# Redesigning a minibinder for a rhodanese domain

The target was a rhodanese domain-containing protein from Pseudoalteromonas xiamenensis.

Target sequence: MDQIKFYESKLAFEMDAWDLHEAMKAGQDVVVLDVRQTPSFNKKHIDGAVSYPHKNITAENLADFNQNTLYVTYCDGLGCNAATNGALKMAKLGLNVKETHRWIELVE

Starting binder sequence: QLLRFRERRRAGRRTFLIDVRLARRRLITILRLEGSRVSATRVRPVSPRASPDEIASRFNLLVANARVAARRAARRPSPSELSLN

Every structure and outcome here came from computation, and none was measured at the bench.

## 1. R58M and R71L

We began with R58M and R71L on the binder's helix. R58 had formed a salt bridge with target D64 and a hydrogen bond with target N61, while R71 reached the target backbone at G27 and Q28.

Carrying both substitutions, the binder was predicted to bind about as well as the starting design, which remained the current lead. M58 rested against target D64, and L71 found no lasting partner. Binder E54 lost contacts, but binder R44 picked up target E60, N61 and D64, which may have compensated.

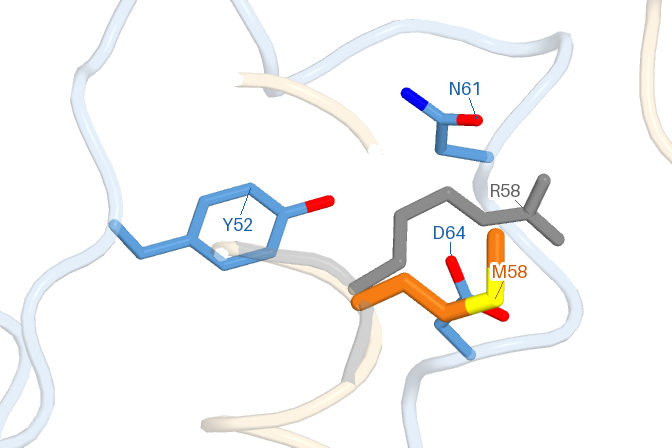
R58M beside target Y52, N61 and D64, with the old side chain gray, the new one orange and target residues blue. Each close-up shows one of several predicted models, with close polar atoms joined by dashes; the text follows the consensus of the predictions, so the two can differ.

## 2. D53N and S57Q

Next came D53N and S57Q. Binder D53 had only grazed target T38 and N56, whereas S57 lay against target Y52 and hydrogen-bonded to N56.

Consider this pair, which tended to worsen predicted binding and was dropped. The binder could not be placed reliably, so we had no new contacts to read. Perhaps glutamine was too long for the space serine occupied.

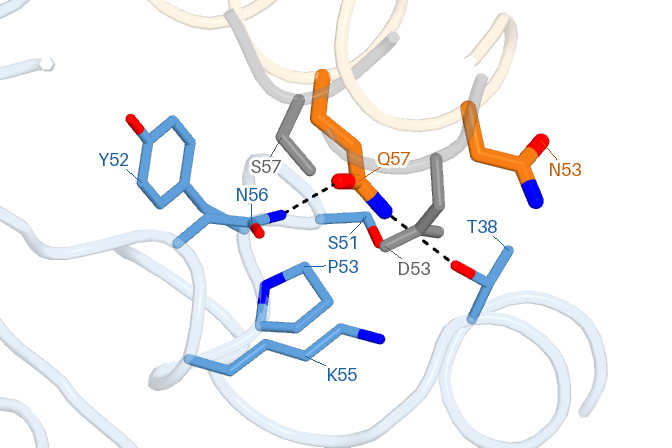
S57Q and D53N with target T38, S51, Y52, P53, K55 and N56.

## 3. D53V and S57W

D53V and S57W put hydrophobic side chains at the same sites, replacing the aspartate near target T38 and the serine touching target Y52 and N56.

Following these substitutions, the complex showed impaired predicted binding, and the current lead stood. No dependable arrangement emerged. Both replacements for S57 were larger, which suggested crowding, although D53 had changed each time too.

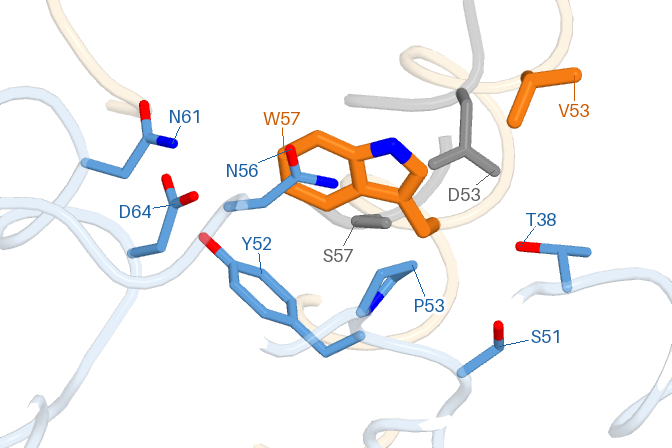
S57W and D53V among target residues including T38, Y52 and N56.

## 4. L61H and R72E

This design combined L61H with R72E. Binder L61 had nestled against target Y52, D64 and F65, while R72 formed a salt bridge with target D29 and a hydrogen bond to the N68 backbone.

Carrying them, the binder was expected to bind less well than the current lead, so neither was kept. Its placement was uncertain. Histidine plausibly suited the aromatic patch less than leucine did, and glutamate would have brought a negative charge toward target D29.

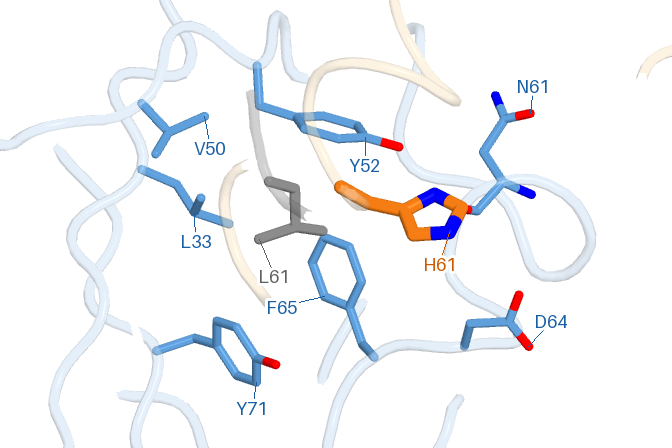
L61H with target residues including L33, Y52, F65 and Y71.

## 5. E54G and L62F

Then came E54G and L62F. Binder E54 had touched target N56 and hydrogen-bonded to N61, and L62 had merely brushed target D64.

Consider these substitutions, which weakened computed binding and were set aside. Without a trustworthy model of the complex, the cause stayed open. Glycine might have loosened the helix, or phenylalanine might have been hard to accommodate.

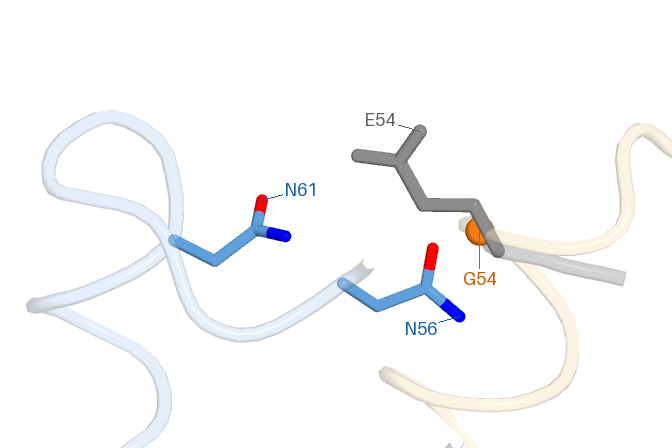
E54G beside target N56 and N61.

## 6. D53N and A64E

D53N and A64E altered lightly engaged positions. Binder D53 had skimmed target T38 and N56, and binder A64 had just reached target V31 and V50.

Following the pair, predicted binding declined, and the current lead stayed. The complex had no well-defined geometry. One possible cost was placing a charged glutamate beside valines, which offer nothing to replace its hydrogen bonds with water.

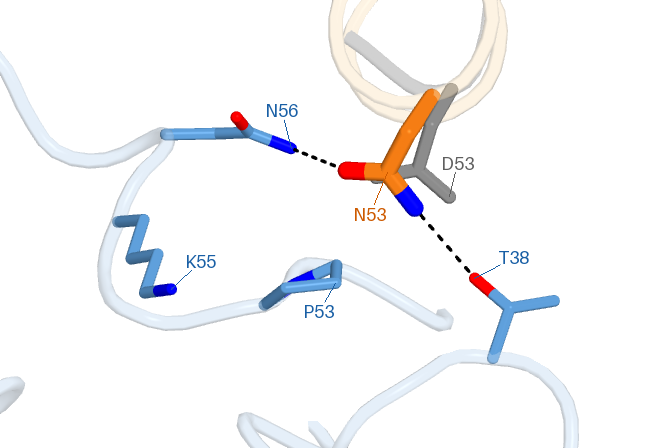
D53N with target T38, P53, K55 and N56.

## 7. A64L and R72H

A64L enlarged the alanine near target V31 and V50, while R72H replaced the arginine that engaged target D29 and N68.

Carrying these, the binder fell behind the current lead in predicted binding, and both were discarded. Again, its position was unresolved. Leucine, like glutamate, may have needed more room than alanine, while the shorter, mostly neutral histidine would probably pair poorly with target D29.

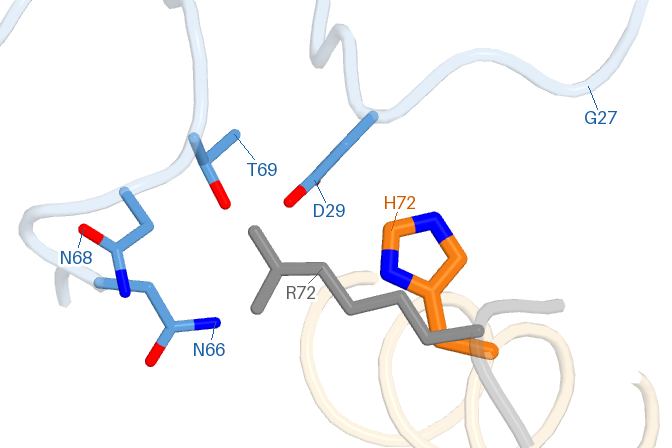
R72H with target G27, D29, N66, N68 and T69.

## 8. R44Y and R72K

R44Y changed a strand residue that had leaned on target A63. With it came R72K, at the helix position linked to target D29 and the N68 backbone.

Consider this combination, which greatly improved predicted binding and became the current lead. Y44 only grazed target A63 and D64, and K72 kept the D29 salt bridge. Elsewhere, binder D53 paired with target K55 and S57 settled against target N56, while binder N65 lost its bond to target Y71. A shift in how the helix sat may have helped, but neither substitution could be credited alone.

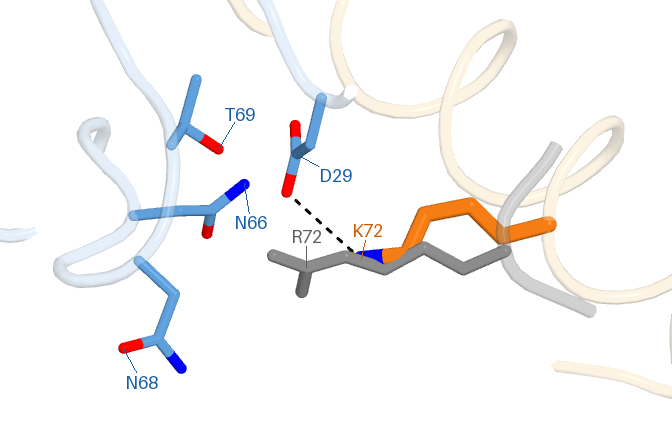
R72K beside target D29, N66, N68 and T69.

## 9. N65S and R75L

On that background came N65S and R75L. Both old side chains had hydrogen-bonded to the target's backbone, N65 at D64 and R75 at G27.

Following these substitutions, the complex showed much weaker predicted binding, and neither went forward. S65 scarcely reached target D64, L75 had no persistent contact, and binder L62 lost its packing against D64. Serine was probably too short to replace asparagine, and leucine's side chain cannot donate a hydrogen bond.

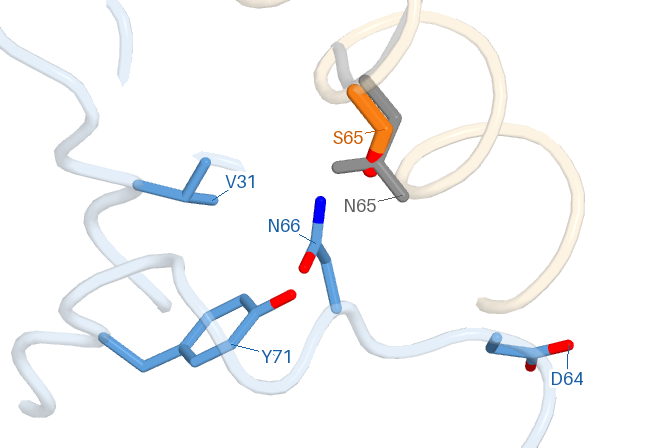
N65S with target V31, D64, N66 and Y71.

## 10. R58M and N60Y

Here R58M was paired with N60Y. Binder R58 had lain against target N61 and formed a salt bridge with D64, while N60 brushed target V50 and S51.

Carrying this pair, the binder was predicted to bind far less well than the current lead, which was retained. No reliable placement was found. Because R58M had been tolerated in design 1, suspicion fell on the bulky tyrosine, but binder R44, which might have compensated then, was now absent.

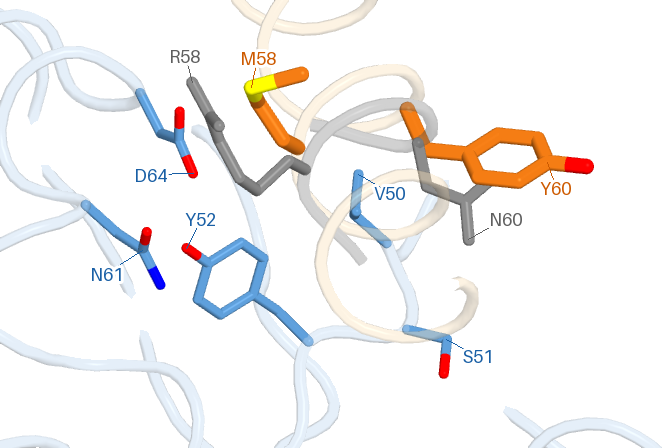
R58M and N60Y with target V50, S51, Y52, N61 and D64.

## 11. R25G and K72R

R25G removed a loop arginine that had no regular contact with the target. K72R restored arginine where lysine had paired with target D29.

Consider these changes, which strengthened predicted binding by a large margin and gave us a new current lead. G25 still had no target partner, and R72 maintained the salt bridge. Binder A64 now met target V31, N65 regained target Y71, and R75 paired with target D29, although the bridge to target K55 and some packing at N56 disappeared. The loop might have acted indirectly through the fold, but this design could not separate the substitutions.

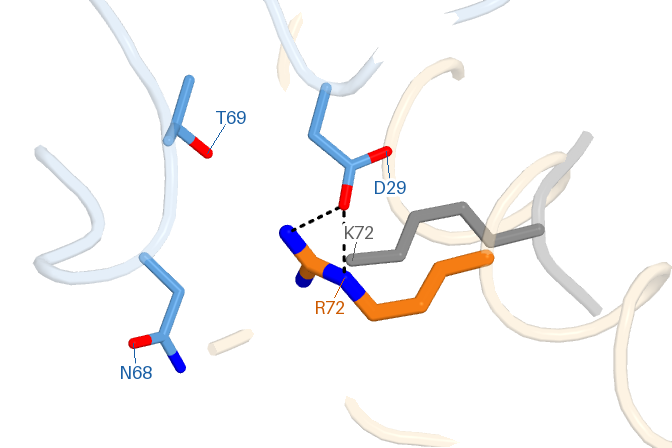
K72R beside target D29, N68 and T69.

## 12. R58K and L62Y

R58K and L62Y both concerned target D64. Binder L62 had rested against it, and R58 had formed a salt bridge with it while touching target N61.

Following the substitutions, modelled binding was poorer, so the current lead held. Yet K58 kept the salt bridge and hydrogen-bonded to target N61, and Y62 added a hydrogen bond to D64. The contacts did not explain the loss.

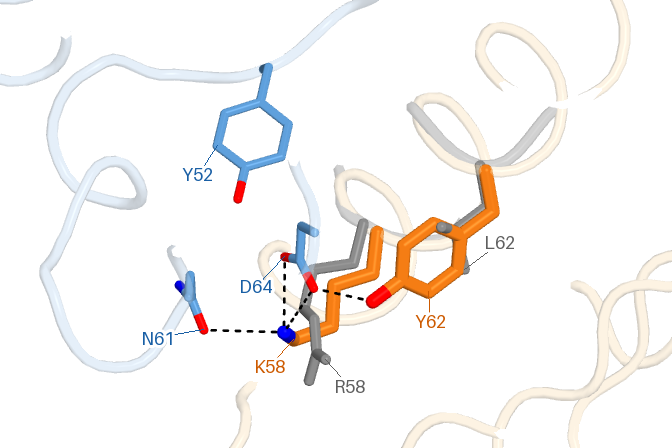
R58K and L62Y with target Y52, N61 and D64.

## 13. E54Q and R72K

E54Q neutralized the glutamate that had contacted target N56 and N61, and R72K shortened the side chain paired with target D29.

Carrying both, the binder was essentially unchanged in predicted binding, and the current lead was kept. Q54 only skimmed target N56, while K72 preserved the salt bridge. Binder N65 lost target Y71 and R75 lost its bridge to D29, but N60 gained a bond to the target's S51 backbone. Either positive residue seemed workable at 72, hinting that R25G had mattered in design 11.

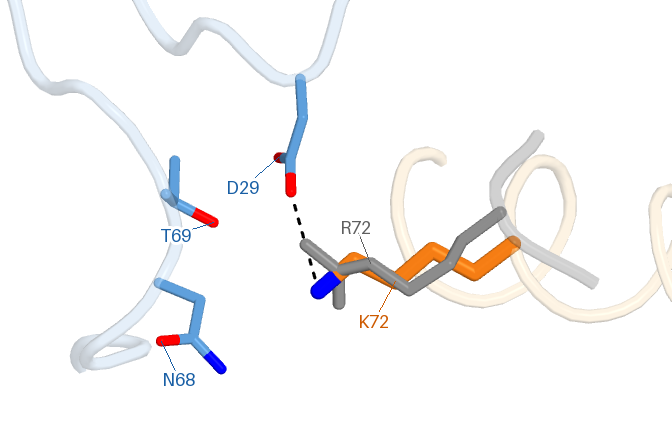
R72K with target D29, N68 and T69.

## 14. N60T and N65T

N60T and N65T introduced threonines into the helix. Binder N60 had lightly touched target V50 and S51, while N65 hydrogen-bonded to target Y71 and the D64 backbone.

Consider this exchange, which reduced expected binding and was not adopted. T60 remained marginal, and T65 kept the backbone bond but missed target Y71. That bond had been dispensable before, so threonine's poor fit in helices may also have contributed.

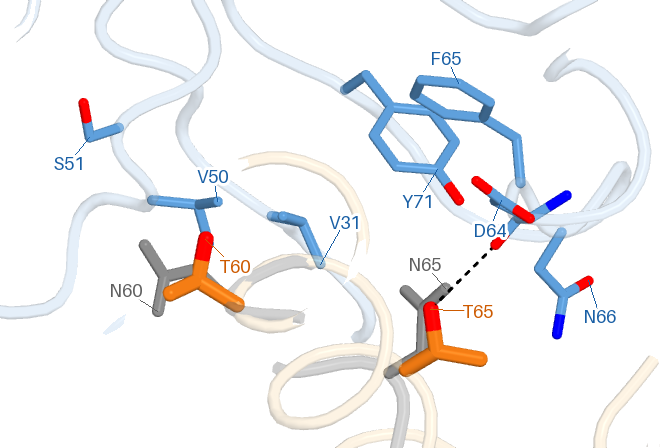
N65T and N60T among target residues including V50, S51, D64 and Y71.

## 15. N65Y and V68A

N65Y replaced the same asparagine, partner to target D64 and Y71, while V68A trimmed a valine that had rested on target D29.

Following this pair, predicted binding fell sharply, and the current lead stayed. Y65 kept the hydrogen bonds and added target V31 and N66, but A68 lost touch with the target. Other contacts shifted: binder D53 traded its bond to target T38 for a bridge to K55, A64 left target V31, and R71 lost its bond to target G27. The large ring may have displaced the helix, or the missing valine may have left a gap.

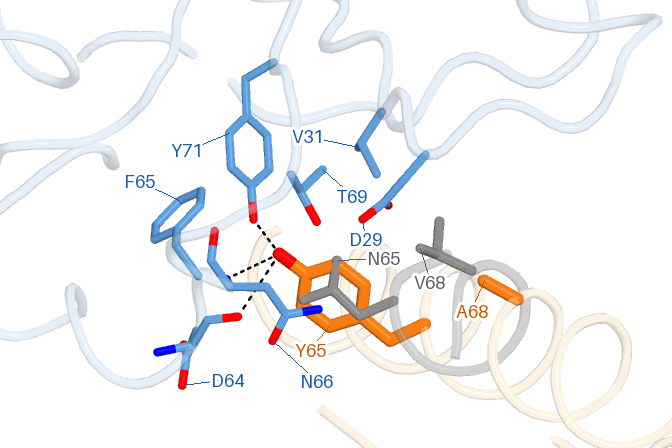
N65Y and V68A among target residues including D29, V31, D64, N66 and Y71.

## 16. R13G and Y44R

R13G removed another loop arginine with no stable target partner. Y44R restored arginine where tyrosine had been lying against target D64.

Carrying these substitutions, the binder improved on the current lead in predicted binding, and both were kept. G13 made no lasting contact, while R44 touched target A63 and formed a salt bridge with D64. Nearby, binder R42 gained hydrogen bonds to target N66 and the D64 backbone. Closer engagement of this strand plausibly helped, though either substitution could have prompted it.

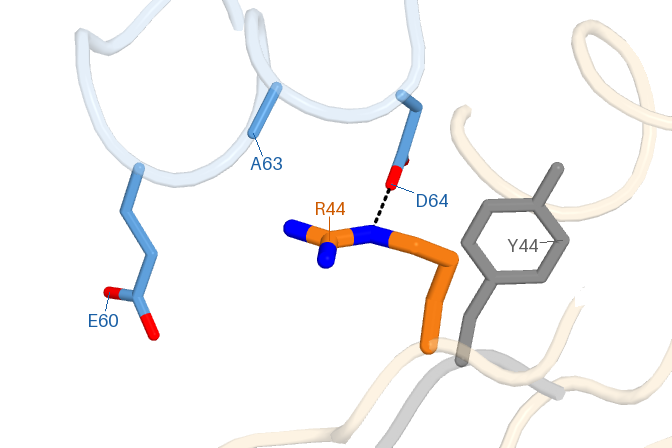
Y44R with target E60, A63 and D64.

## What the target favored

The best overall was design 16: QLLRFRERRRAGGRTFLIDVRLARGRLITILRLEGSRVSATRVRPVSPRASPDEIASRFNLLVANARVAARRAARRPSPSELSLN

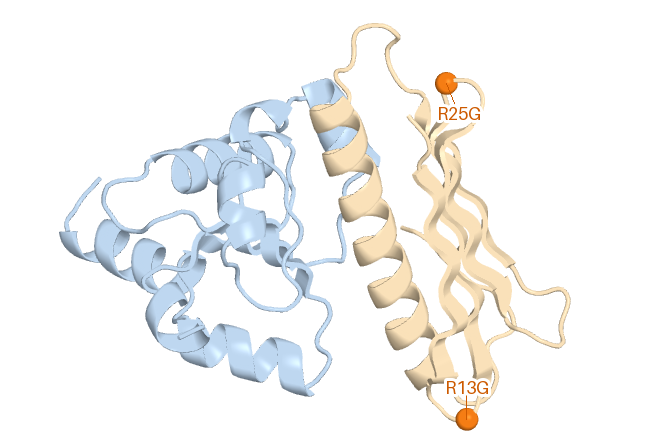
The whole final complex, with the target pale blue, the binder pale orange and side chains that differ from the start as orange spheres.

Its predicted binding was far better than the starting binder's, and its interface was modelled with confidence. Notice, though, that positions 44 and 72 had returned to arginine, leaving only R13G and R25G. Together, these loop substitutions accounted for the net gain without steadily touching the target. They may have eased the binder's turns or reduced repulsion among its many arginines.

At the interface, the predictions favored a helix with a hydrophobic center: L61 against target Y52 and F65, a small A64 against target V31, and V68 resting on target D29. Compact polar residues supplied hydrogen bonds, with D53 reaching target T38 and N56, S57 reaching N56, and N65 reaching target Y71 and the D64 backbone.

They also favored positive side chains around the target's aspartates. Binder R44 and R58 paired with target D64, supported by R42, while R72 and R75 paired with target D29. Lysine appeared acceptable at 72.

Because substitutions came in pairs, the warnings were tentative. The predictions disfavored designs with larger residues at binder positions 57, 60 or 64, aromatics at 62, histidine at 61, glycine at 54, alanine at 68, a replacement for N65, or no positive charge at 72.